Substitutions in a minibinder against a YdaT domain protein

The target was a bacterial toxin YdaT domain-containing protein.

Target sequence: MQPLTYQQTSGFSPTAVINRSQTKQAPGHEKIRDAVRAWSAADNQDVVAALIVNEYREQGGGTIDFPDDVSRARQKLFRFLDNKFDSEKYRNNVRELTPAILAVLPLDYRGHLVEQDSFMARLAEMEKELSEAKQAVILNAPRHQKLKEMSEGIVSMFRVDPDLAGPLMAMVTTMLGAI

Starting binder: SPSPAEKKRRKKLKKELAEEFAPAGAEVAQDNGVDVTVDDVRGMLLFLANGGSGDDDDDISEEDKAKYRRFIAQNLEIAVAIGVLYLFLVLAAL

All structures and binding effects described here were computed, not measured.

The binder with V28I was predicted to underperform the template, meaning the best design so far, here the starting binder. In the binder's first helix, V28 had rested against target K148, S151 and E152. Isoleucine kept only S151, the binder shifted, and its E27 lost a hydrogen bond to target H144. The extra methyl group may have been hard to accommodate, and valine stayed.

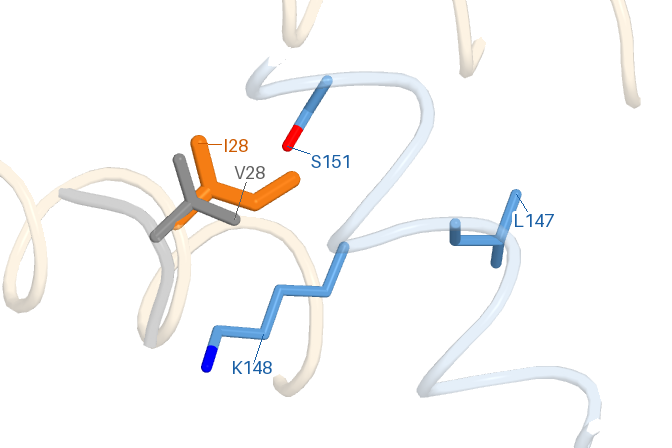
V28I beside target L147, K148 and S151, with the old side chain gray, the new one orange and target residues blue. These views use one predicted model apiece and draw its polar contacts as dashes; the text counts only contacts that most of the models share.

Introduced into the third helix, Q74E was a neutral change for predicted binding. Neither side chain held a lasting contact with the target. Binder E77 picked up a contact with target R159, to no evident benefit, and the substitution was not kept.

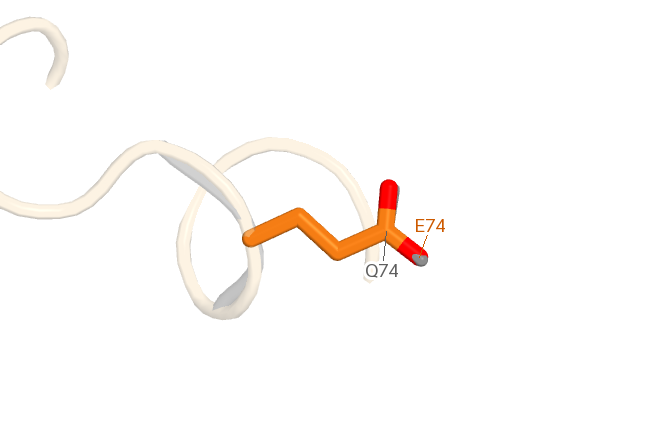
Q74E, with no target residue near enough to draw.

Predicted binding for D31Y was far worse than for the template. D31, in the first helix, had formed a salt bridge with target K148, despite lying near the like charge of target E152. With tyrosine, the binder could not be placed reliably on the target. Losing the charge pair, adding a bulky ring, or both could have been responsible.

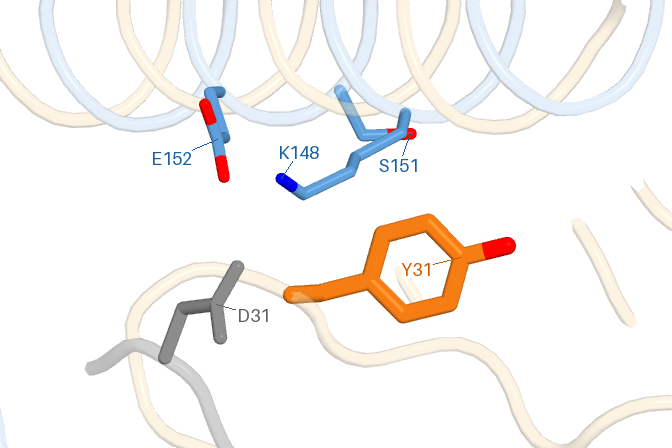
D31Y with target K148, S151 and E152.

Carrying E77I, the binder formed a stronger modelled interaction than the template did. In the fourth helix, glutamate had leaned on target F158 alone, whereas isoleucine reached V155, F158 and R159. Binder A24 also gained a contact with target K148. A branched hydrocarbon probably suited the valine and aromatic ring of this patch better than a carboxylate, which is costly to remove from water. This mutant became the template.

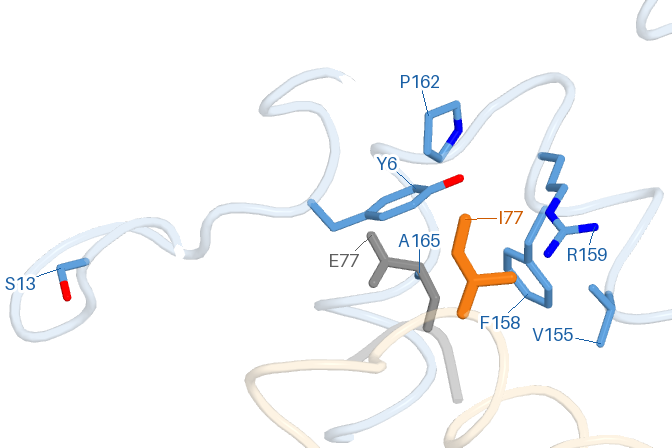
E77I among target Y6, S13, V155, F158, R159, P162 and A165.

The binder with Q74E, now alongside I77, matched the template in predicted binding. Again neither glutamine nor glutamate engaged the target consistently, so the added charge apparently had no partner. Glutamine was retained.

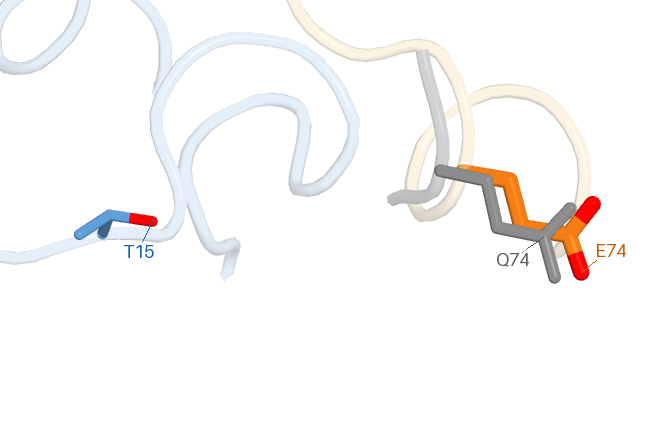
Q74E near target T15.

In the first helix, A24N was a large setback for predicted binding. Alanine had sat against target L147 and K148, and the mutant yielded no dependable binding arrangement. Asparagine is larger and needs hydrogen-bond partners, which a close fit against leucine would be unlikely to supply.

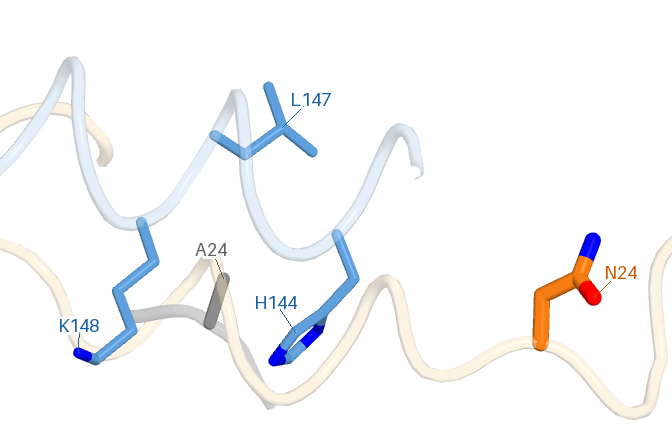
A24N with target H144, L147 and K148.

Binding for A24P was also expected to be far worse than for the template. Where alanine had met target L147 and K148, no trustworthy contacts could be assigned to proline. Proline lacks the backbone amide hydrogen that a helix relies on, so it may have distorted this stretch. Alanine stayed.

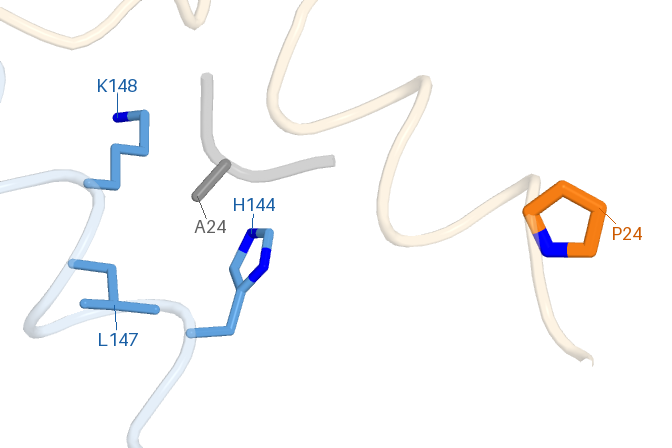
A24P with target H144, L147 and K148.

With A49W+L76T, the binder made a much weaker predicted interaction than the template. In the second helix, A49 had only grazed target L176 and G177, and tryptophan settled against L176. In the fourth, L76 had covered target A165 and M169, but threonine kept only A165. Binder L87 and L94 also lost their respective contacts with target V172 and I179. Poorer cover of the methionine or displacement by the large ring could explain the result, but neither substitution was tested alone.

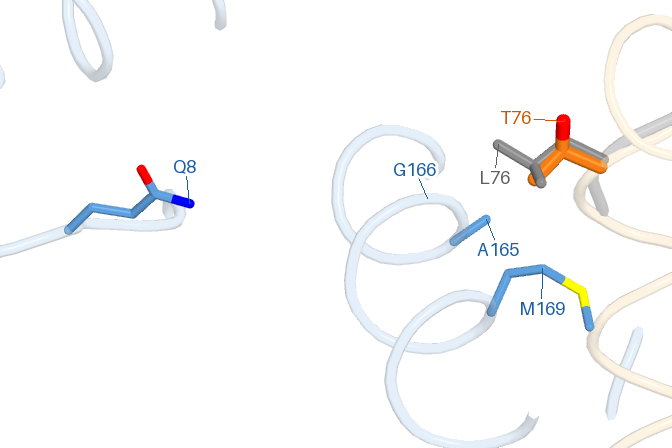
L76T with target Q8, A165, G166 and M169.

The I77K+L85R mutant was predicted to fall far short of the template. Lysine gave up the contacts of I77 with target V155, F158 and R159, touching P162 instead. L85, also in the fourth helix, had nestled against target L147, M150 and S151, whereas arginine merely brushed K148 and S151. The binder shifted, gaining some contacts but losing the salt bridge from its E20 to target R143 and the contact of its F21 with target L147. Two positive charges probably fitted poorly on largely nonpolar patches bordered by basic residues, although their separate effects were unknown.

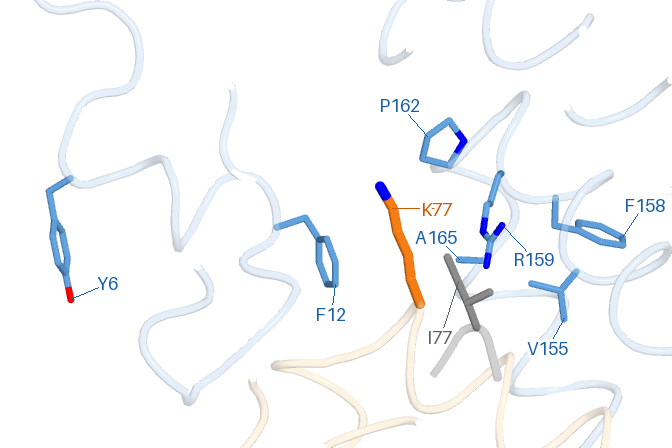
I77K among target Y6, F12, V155, F158, R159, P162 and A165.

Placed in the third helix, A73E made little difference to computed binding and was not carried forward. Like its neighbor at position 74, this residue had no persistent target contact before or after, which probably explained its tolerance of a charge.

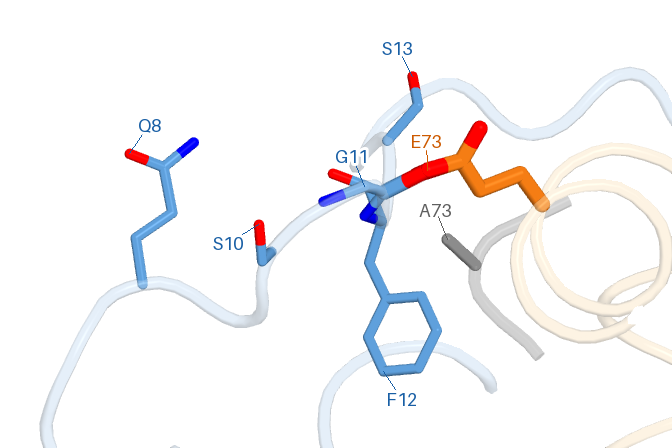
A73E near target Q8, S10, G11, F12 and S13.

Predicted binding for R10E+V80L was worse than for the template. R10, in the first helix, had lain against target I179, which the shorter glutamate scarcely reached. In the fourth helix, leucine touched the same target residues as V80 had: F158, A165, L168 and M169. The reduced contact, the charge reversal or crowding at position 80 might each have contributed, and both substitutions were dropped.

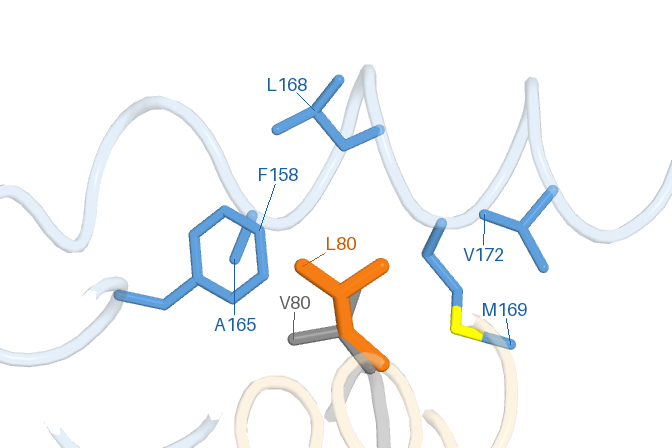
V80L with target F158, A165, L168, M169 and V172.

Carrying L48I, the binder formed a modelled interaction about equal to the template's. This second-helix residue stayed on target M169 and exchanged T173 for L176. One nonpolar contact seemingly compensated for the other, and leucine was retained.

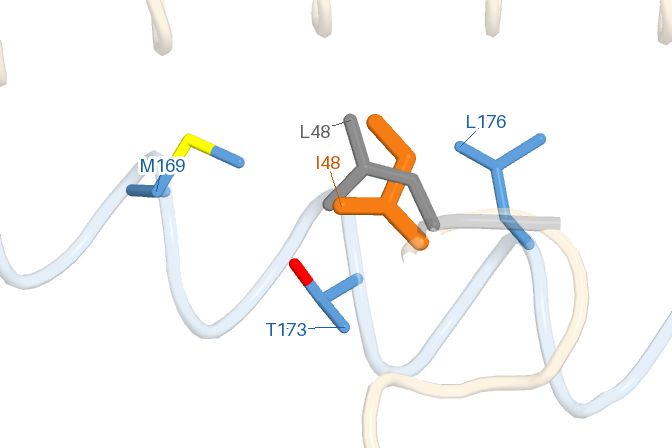
L48I with target M169, T173 and L176.

The binder with F21L was predicted to outbind the template. Both side chains lay against target L147 from the first helix, and elsewhere binder V28 lost its contact with target S151. These contacts did not explain the gain, though the aromatic ring was evidently dispensable. F21L joined E77I in the template.

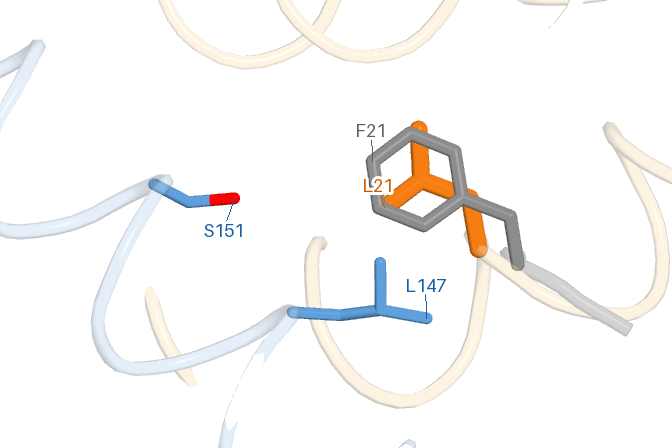
F21L with target L147 and S151.

Introduced into this template, K14M was a severe setback for predicted binding. From the first helix, lysine had hydrogen-bonded to the backbone of target L176 and I179 while lying along I179. The mutant had no reliable position on the target. Methionine offers a similarly flexible chain without the charged amino group, suggesting that this group helped anchor the end of the target chain.

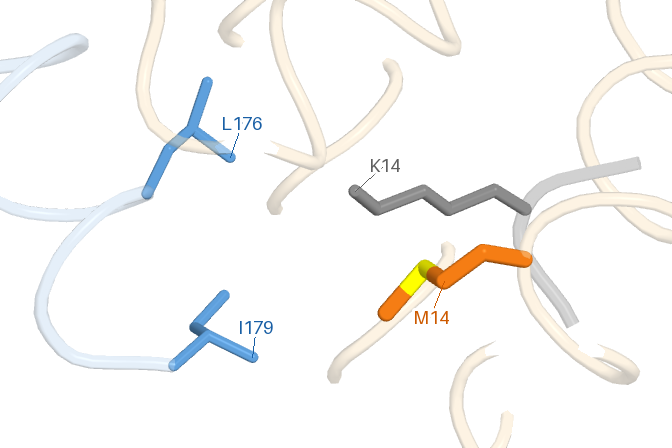
K14M with target L176 and I179.

Computed binding for V80A+Y86F was better than for the template, and both fourth-helix substitutions were kept. Alanine preserved contacts with target F158, A165 and M169 but let go of L168, while phenylalanine rested on target L176 as tyrosine had. Binder A81 and V84 now reached target F158, and binder L76 reached target G166. A smaller residue may have let the helix settle closer, and removing a hydroxyl may have suited the leucine contact. Neither could be credited alone.

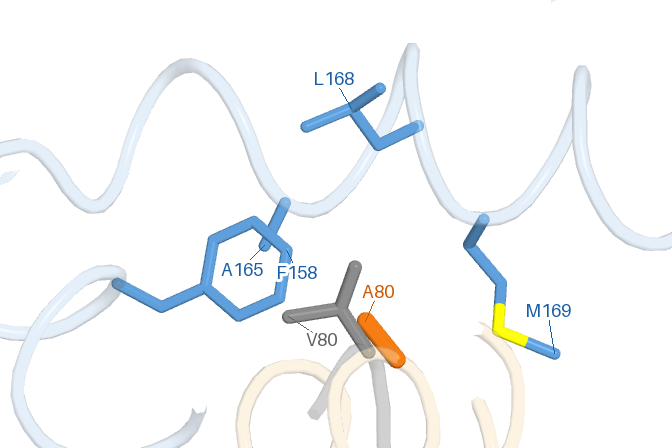
V80A with target F158, A165, L168 and M169.

Bearing A24M+I72V, the binder made a weaker predicted interaction than the new template. Methionine added target H144 and S151 to alanine's partners, L147 and K148, and valine in the third helix kept the contact of I72 with target M169. However, binder E20, L48 and V84 lost touch with target L147, T173 and F158, respectively. Bulk at position 24 may have pried other parts of the interface apart, consistent with A24N, though I72V could also have contributed.

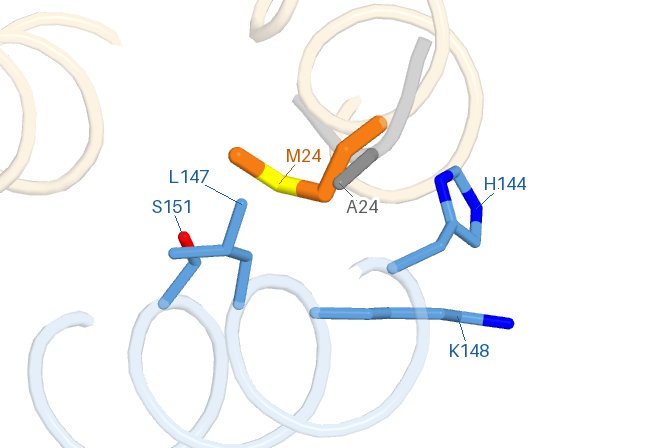
A24M with target H144, L147, K148 and S151.

The binder with Q74E once more matched the template in predicted binding. Glutamine had only skimmed target I18, and glutamate made no sustained contact, so little appeared to be at stake. The template stayed unchanged.

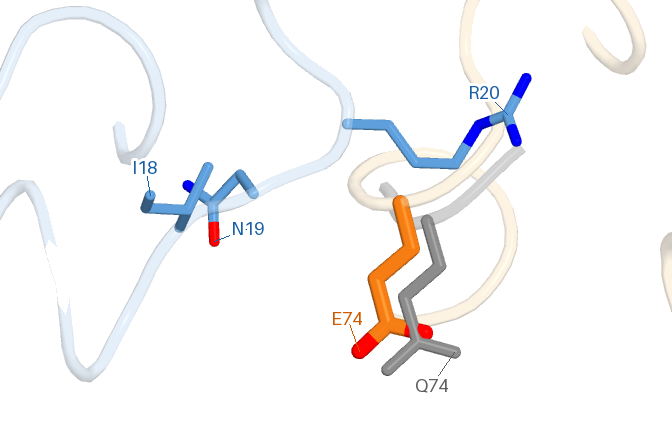
Q74E near target I18, N19 and R20.

The best design overall carried F21L+E77I+V80A+Y86F and was predicted to bind far better than the starting binder, with a confidently modelled interface.

Final binder: SPSPAEKKRRKKLKKELAEELAPAGAEVAQDNGVDVTVDDVRGMLLFLANGGSGDDDDDISEEDKAKYRRFIAQNLIIAAAIGVLFLFLVLAAL

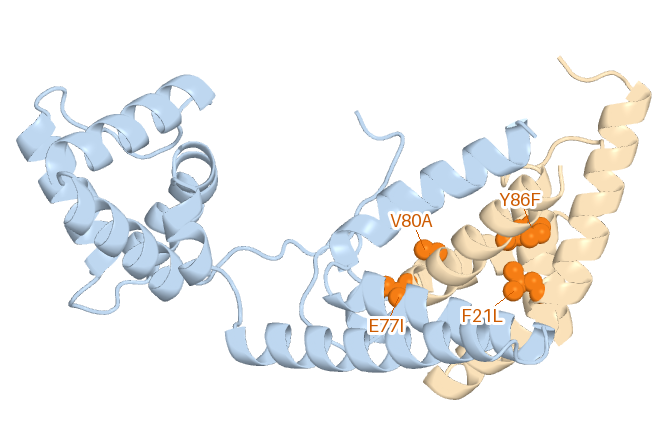
The final complex, with the target pale blue, the binder pale orange and side chains that differ from the start as orange spheres.

Taken together, the predictions favored a nonpolar binder face along the target surface from L147 to I179. The binder's fourth helix supplied most of it: I77 by target V155 and F158, L76 and A80 by target A165 and M169, L85 by target L147 and M150, and F86 and L87 by target L176. Isoleucine at binder position 77 and leucine at 21 each helped alone, whereas alanine at 80 and phenylalanine at 86 were supported only as a pair. Near target L147 and K148, the binder's compact A24 and V28 were preferred.

Around that face, the favored designs kept binder K14 hydrogen-bonded to the target backbone, and binder E20 and D31 paired with target R143 and K148. The predictions argued against removing the charged groups at 14 and 31, enlarging 24 or 28, or putting proline at 24. Paired substitutions also cautioned against positive charges at 77 and 85, tryptophan at 49 with threonine at 76, and glutamate at 10 with leucine at 80. Glutamate at 73 or 74 was tolerated but offered no predicted gain.